# Designing a nanobody against a PepSY domain-containing protein

Target, a PepSY domain-containing protein from Rhodobacterales: MSRRDYERAQQAIQRGQARPLREVLTRVQASHPGTVIRVGFSSDGGSFRVLTVNNSGAVVSVRVDAASGRITGAQAC

Starting nanobody (VHH), 124 residues: QVQLVESGGGLVQAGGSLRLSCAASRRTSDILTMAWFRQAPGKEREFVAKIDDPIGLITYGDSVKGRFTISRDNAEYLVYLQMDSLKPEDTAVYYCAAADELLFSNDYRYYDYWGQGTQVTVSS

Computed backbone of the complex, before any changes:
């Protein structure tokens, strides 16, 4: 996650417009066990995208609604 | 630009403890990712520990979990590696590293800034 996207996410979190990043990562790890390799924050601030590698080595892209912290989709790469 | 200087390395007996310090040219809370790596002779650099300040996410390498602790000081210019229950296999040059982005990878090639390293030698 670039510094610019990180700062945008932190500002949204401080304003209550996004869930804390640690909470988002905890929720993704519970649903999609594995190693996180990348986190993105959408340009509109509406979602996080978490890229994770599961135990079989598959890369999964998990989309999270920023305001609620709910997983809205997952896609194998 | 970040300049990093390690200190606190030395010779210690197995089972002993040592505290490494990394002095940064900027406040460590302003650096998104700081980490410790180590390199033993004839081996590639191995991930030891990472701290993603300001989210406070801490990750350890499997070989050091439960024995090593990464932390920072309140003045935010130092990152520490507390090494307990040291083993001869912990003998290596220890490097402080930093990136100006939030990193989740343990791959040393993603880190932009490196210190000169400090030698740790654990005798049996």
């Amino acid at each position: 996650m670039s510094r610019r996207d990180y700062e945008r996410a932190q500002q949204a979190i401080q304003r209550g417009q996004a869930r804390p990043l640690r909470e988002v990562l905890t929720r993704v790890q519970a649903s999609h066990p594995g190693t996180v390799i990348r986190v993105g924050f959408s340009s509109d601030g509406g979602s996080f995208r978490v890229l994770t590698v599961n135990n079989s080595g598959a890369v999964v892209s998990v989309r999270v609604d920023a305001a609620s912290g709910r997983i809205t989709g997952a896609q194998a790469c | 630009q970040v300049q990093l200087v390690e200190s606190g390395g030395g010779l210690v007996q197995a089972g002993g403890s040592l505290r490494l310090s990394c002095a940064a040219s900027r406040r460590t809370s302003d650096i998104l990712t700081m980490a410790w790596f180590r390199q033993a002779p004839g081996k590639e650099r191995e991930f030891v520990a990472k701290i993603d300040d300001p989210i406070g996410l801490i990750t350890y390498g499997d070989s050091v979990k439960g024995r090593f602790t990464i932390s920072r000081d309140n003045a935010e210019y130092l990152v520490y590696l507390q090494m307990d229950s040291l083993k001869p296999e912990d003998t290596a040059v220890y490097y402080c590293a930093a990136a100006d982005e939030l990193l989740f990878s343990n791959d040393y090639r993603y880190y932009d800034y490196w210190g000169q390293g400090t030698q740790v030698t654990v005798s049996s």

The site comprises the target's M1 and S2 in a loop, R3, Y6, L21, R22 and L25 in helices, and V36, I37, R38 and V39 in a strand. Numbering runs sequentially along each chain and follows no antibody scheme.

Every structure and outcome here is computed, and none comes from a binding measurement. Each mutant is built on the current lead, the best design so far, and compared with it. The first lead is the starting nanobody, which the model cannot place reliably on the target.

## 1. E101Y + L102F

What do two aromatic side chains do in CDR3?

Prediction: The mutant is less likely to bind, by the model. Neither it nor the starting design docks convincingly, so contacts cannot explain the decline or assign it to either edit.

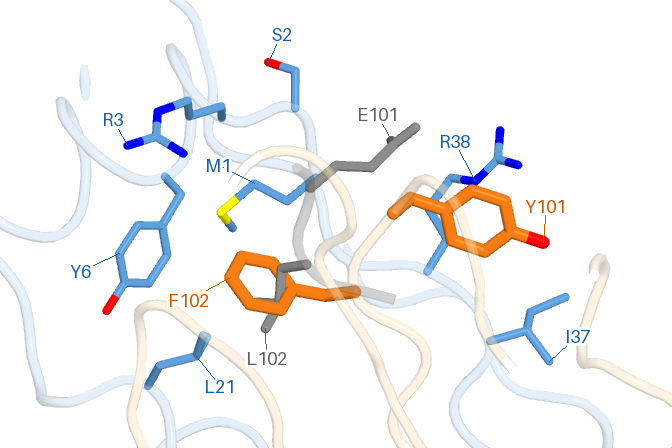
E101Y + L102F near the target's M1, S2, R3 and Y6, with old side chains gray, new ones orange and target residues blue. The close-ups each come from a single predicted structure, whose polar contacts are dashed; some don't hold up in repeat predictions, and the text doesn't count them.

## 2. Y110E

How does exchanging a CDR3 tyrosine for glutamate play out?

Prediction: Y110E comes out ahead and becomes the current lead. The model now settles on a pose, although E110 makes no lasting contact with the target. The effect may be indirect, through loop shape or overall charge.

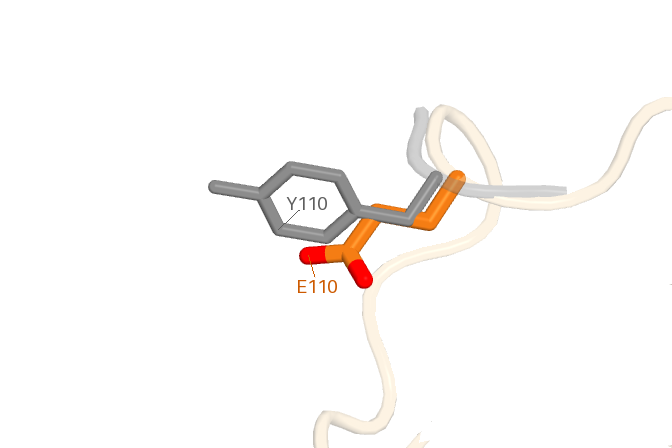
Y110E, with no target residue close enough to be drawn.

## 3. D52I

What follows when a CDR2 aspartate becomes isoleucine?

Prediction: Predicted affinity increases greatly, and D52I is carried forward. Neither side chain touches the target consistently, but the interface shifts. The binder's F104 gains contact with target L25 and loses R38, while its L32 and I55 leave target Y6. Replacing a charge with a hydrophobic group may help arrange the binding loops.

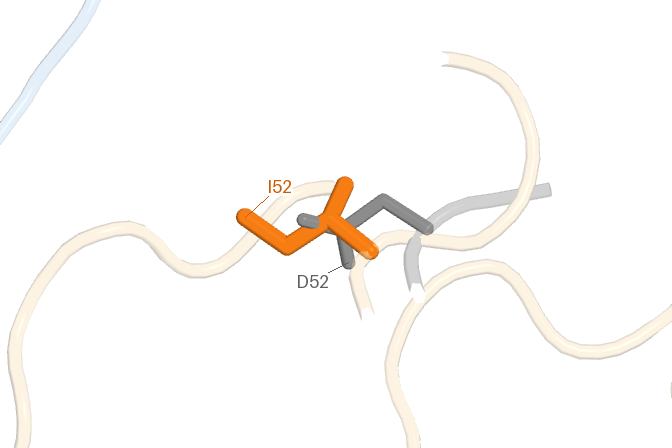
D52I, with no target residue near enough to show.

## 4. D100Q

Does the charge at CDR3 position 100 matter?

Prediction: D100Q is predicted to be neutral, so the lead stands. D100 lies against target R3 and forms a salt bridge with it, whereas Q100 only grazes it. The binder's D30 now pairs with R3, and its G56 backbone hydrogen-bonds to target R22. These gains may offset the loss.

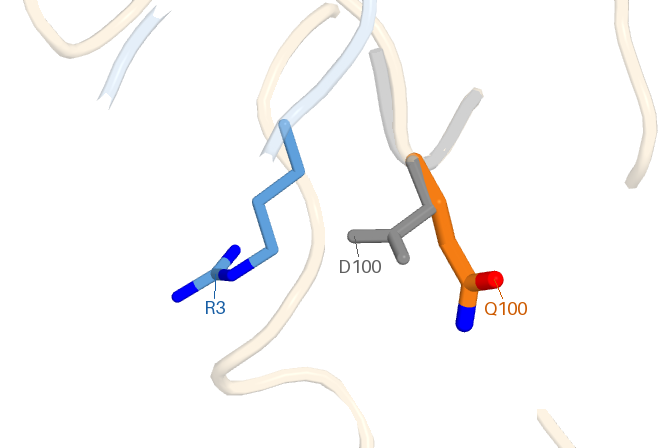
D100Q beside the target's R3.

## 5. L32V

What is the effect of a shorter side chain in CDR1?

Prediction: L32V comes out far behind. Leucine rests against target R3, a contact valine does not sustain. The R3 salt bridge also passes from the binder's D100 to D30, but mutant 4 tolerated that exchange, so valine's shorter reach is the likelier cause.

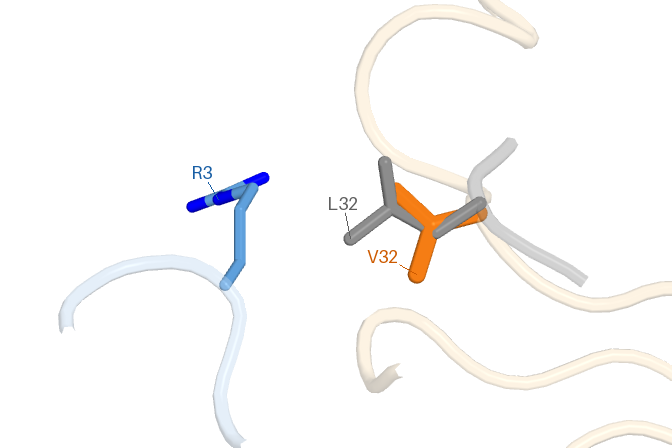
L32V beside the target's R3.

## 6. L32Y

How does tyrosine fare at the same position?

Prediction: Predicted affinity is about unchanged, and L32 stays. Tyrosine preserves the contact with target R3 and extends to Y6. The backbones of binder P54 and G56 gain hydrogen bonds to target Y6 and R22, respectively. There seems to be room for a ring here, though the added contacts bring no clear benefit.

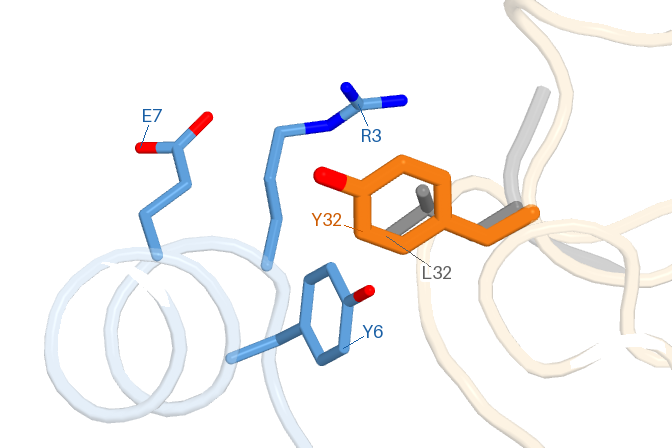
L32Y with the target's R3, Y6 and E7.

## 7. L32P + E101H

What happens with proline in CDR1 and histidine in CDR3?

Prediction: The pair is strongly deleterious in the model. In the lead, L32 touches target R3 and E101 touches target S2, but the mutant has no reliable pose. Proline constrains the backbone and histidine removes a negative charge, and either could be responsible.

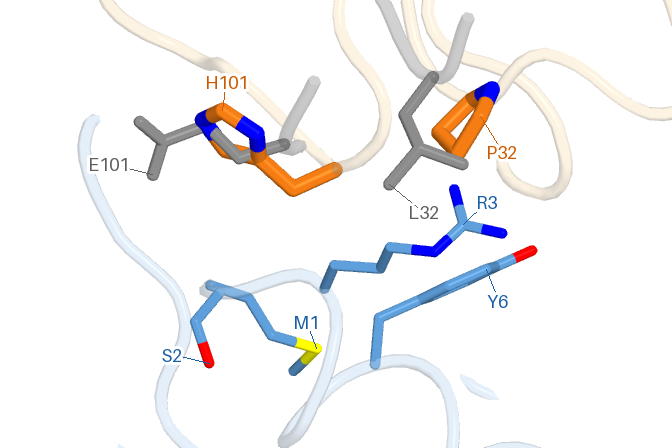
L32P + E101H with the target's M1, S2, R3 and Y6.

## 8. L102T

What does threonine do in place of this CDR3 leucine?

Prediction: The mutant is far less likely to bind, by the model. L102 nestles against target M1 and Y6, and its backbone hydrogen-bonds to the backbone of M1. With threonine, docking becomes uncertain. A short, polar side chain probably covers this hydrophobic patch poorly.

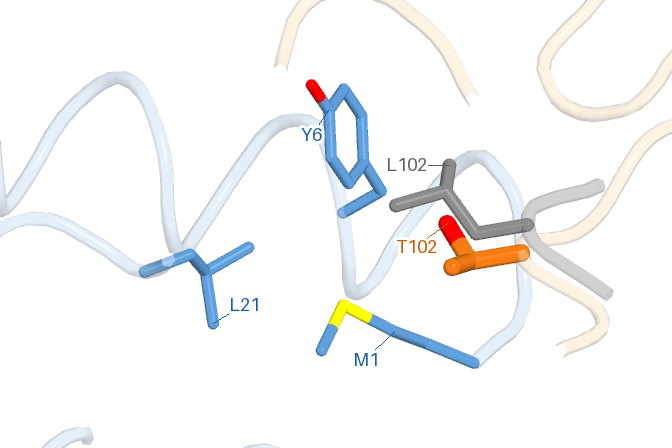
L102T with the target's M1, Y6 and L21.

## 9. P54F

How does an aromatic ring compare with proline in CDR2?

Prediction: Predicted affinity decreases sharply. Both residues touch target Y6, but the binder loses the D100 salt bridge to R3 and the F104 contact with L25. New links to R3, from the binder's S29 backbone and D30, do not compensate. Proline may hold a loop shape that positions the wider interface.

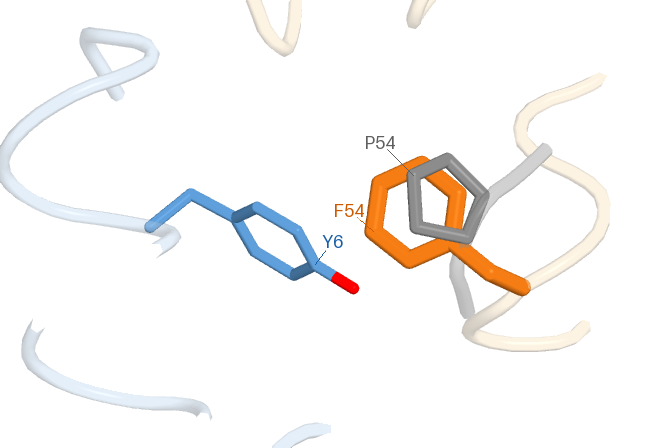
P54F beside the target's Y6.

## 10. L32I + D100H

What if two binder residues facing target R3 change together?

Prediction: This mutant comes out far behind. Isoleucine still touches R3 as leucine did, while histidine gives up aspartate's salt bridge and hardly reaches it. Unlike in mutant 4, no replacement bridge appears. That may matter, as may isoleucine's different branching, but the edits cannot be separated.

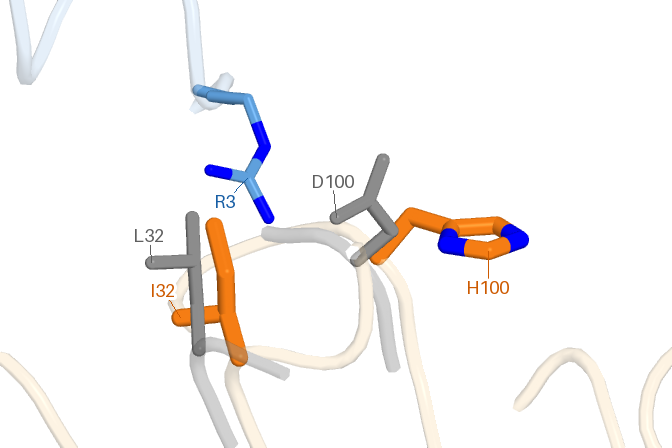
L32I + D100H around the target's R3.

## 11. D53V + I55L

What comes of editing both sides of P54 in CDR2?

Prediction: The pair is beneficial in the model, and both edits enter the current lead. Position 53 makes no persistent target contact as either residue. I55 touched target L21, whereas L55 also lies against R22, and the backbones of L55 and G56 both hydrogen-bond to R22. This mutant alone cannot show which edit helps.

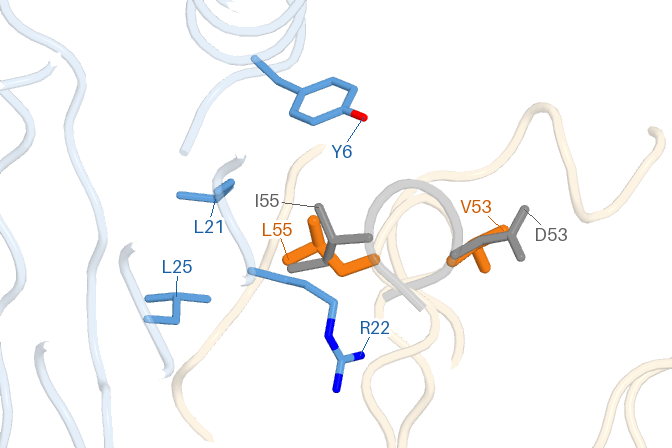
D53V + I55L near the target's Y6, L21, R22 and L25.

## 12. P54M

How does a flexible side chain behave at position 54?

Prediction: Predicted affinity falls steeply. Methionine touches target Y6 as proline does, and the binder's L32 and D100 add contacts with Y6 and R3, respectively. Contacts therefore do not explain the drop. As with P54F, losing proline's backbone restraint is a plausible cause.

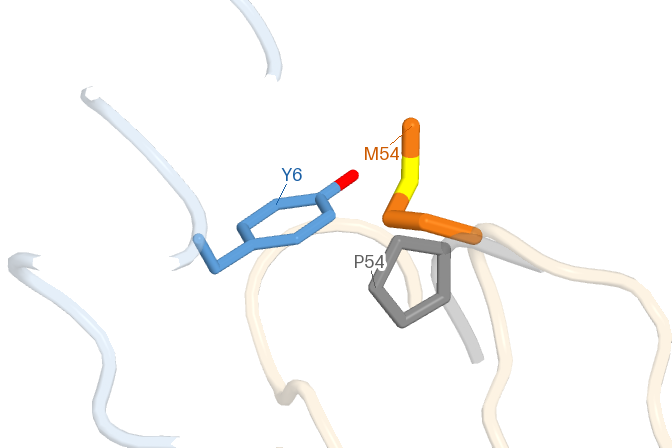
P54M beside the target's Y6.

## 13. L102A

What happens when L102 is trimmed to a methyl group?

Prediction: L102A is predicted to be strongly deleterious. The backbone hydrogen bond to target M1 survives, but the packing against M1 and Y6 disappears. The binder's L32 and L55 pick up Y6, and L55 loses its packing with R22. The backbone bond seems insufficient without leucine's hydrophobic bulk.

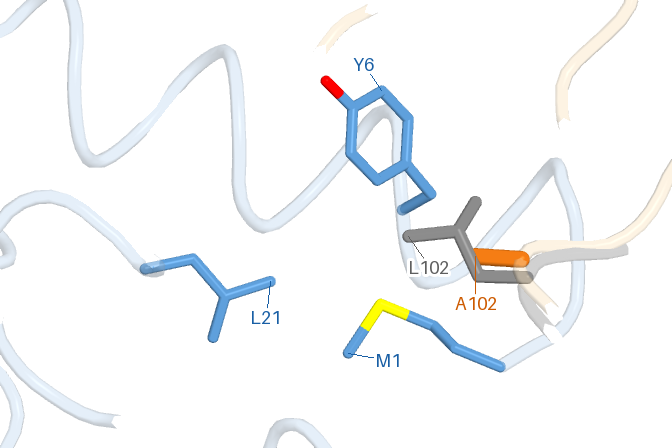
L102A with the target's M1, Y6 and L21.

## 14. L55I

What does restoring isoleucine do, now that V53 is present?

Prediction: The edit is neutral in the model, so L55 remains. Isoleucine makes the same contacts with target L21 and R22, including the backbone hydrogen bond. This points to D53V as the main source of the gain in mutant 11, perhaps by adjusting CDR2's shape.

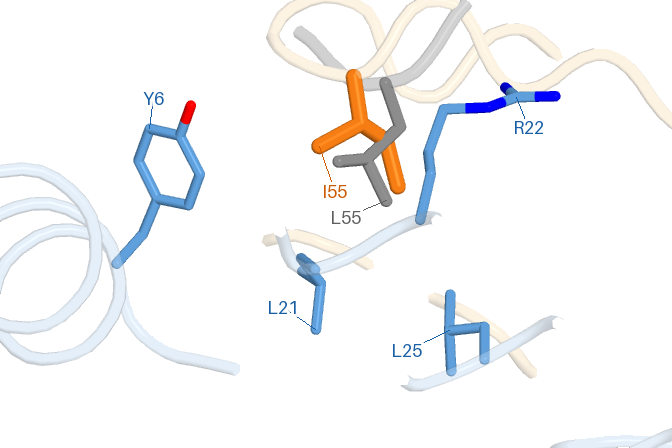
L55I with the target's Y6, L21, R22 and L25.

## 15. L55Y

How does tyrosine compare with leucine here?

Prediction: The mutant is much less likely to bind, by the model. Y55 retains target L21 and the backbone bond to R22, but trades R22 packing for contact with Y6 and a hydrogen bond to Q10. The binder's L32 and D100 gain contacts, while G56 loses target R22, F104 loses L25 and S105 loses I37. The larger ring seems to shift both CDR2 and CDR3.

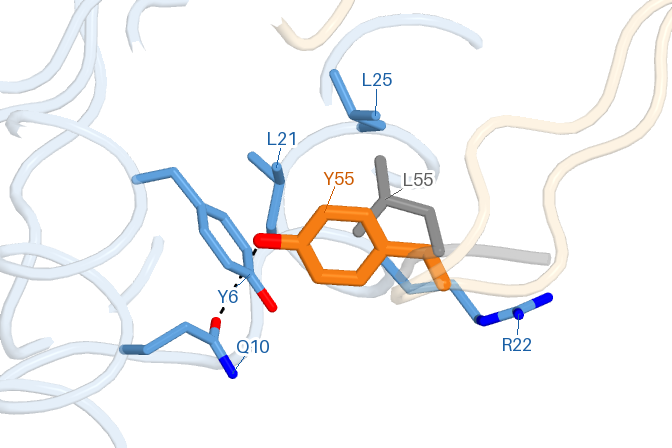
L55Y with the target's Y6, Q10, L21, R22 and L25.

## 16. F104W

What does a larger aromatic do at CDR3 position 104?

Prediction: F104W comes out behind. Phenylalanine sits against target L25 and the strand from V36 to V39, and tryptophan keeps these contacts except R38. The binder's D100 gains packing with target R3, but G56 loses its bond to R22 and S105 leaves I37. The extra bulk may disturb a close fit.

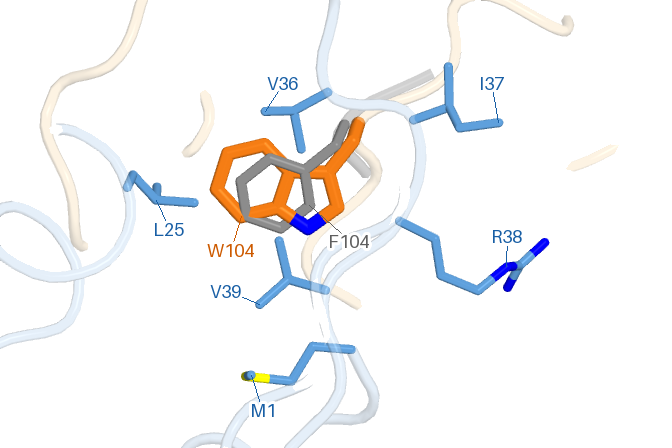
F104W with the target's L25, V36, I37, R38 and V39.

## 17. L102N

How does an amide of roughly leucine's size fare?

Prediction: Predicted affinity decreases greatly. Leucine's packing with target M1 and Y6 and its backbone bond to M1 give way to an uncertain pose. Together with threonine and alanine, this suggests that the position needs both size and hydrophobicity.

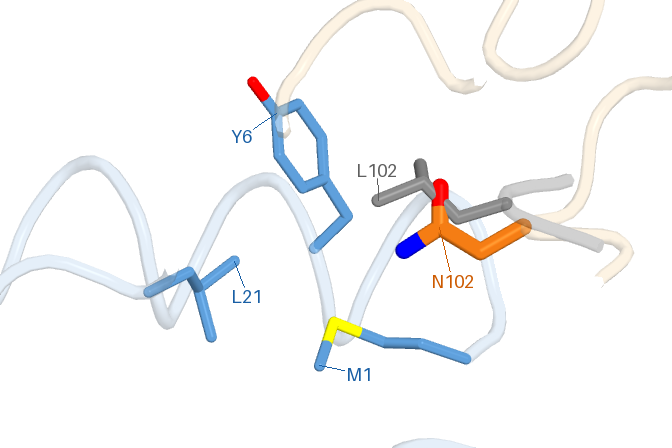
L102N with the target's M1, Y6 and L21.

## What this target wants

The best design is mutant 11, carrying D52I + D53V + I55L + Y110E. It comes out far ahead of the start in the prediction, with a confidently modelled interface.

Final sequence: QVQLVESGGGLVQAGGSLRLSCAASRRTSDILTMAWFRQAPGKEREFVAKIIVPLGLITYGDSVKGRFTISRDNAEYLVYLQMDSLKPEDTAVYYCAAADELLFSNDYREYDYWGQGTQVTVSS

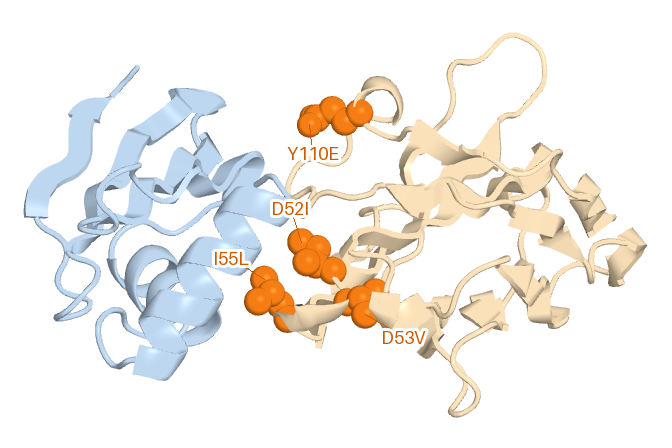
The final complex, with the target pale blue, the binder pale orange and side chains that differ from the start as orange spheres.

In CDR3, the predictions favor leucine at 102 against target M1 and Y6, and phenylalanine at 104 against L25 and the strand, with E101 and S105 touching S2 and I37. In CDR2, they favor proline at 54 beside target Y6 and leucine or isoleucine at 55 against L21 and R22, where the backbones of 55 and 56 supply hydrogen bonds.

Target R3 appears to suit leucine or tyrosine at binder position 32, plus an acidic partner. D100 fills that role, though D30 can apparently substitute. The binder's R26 places a like charge near R3, and no edit tests its effect.

Away from direct contact, the predictions favor I52, E110 and probably V53. They disfavor small or polar residues at 102, valine at 32, phenylalanine or methionine at 54, tyrosine at 55 and tryptophan at 104, even where these add contacts elsewhere.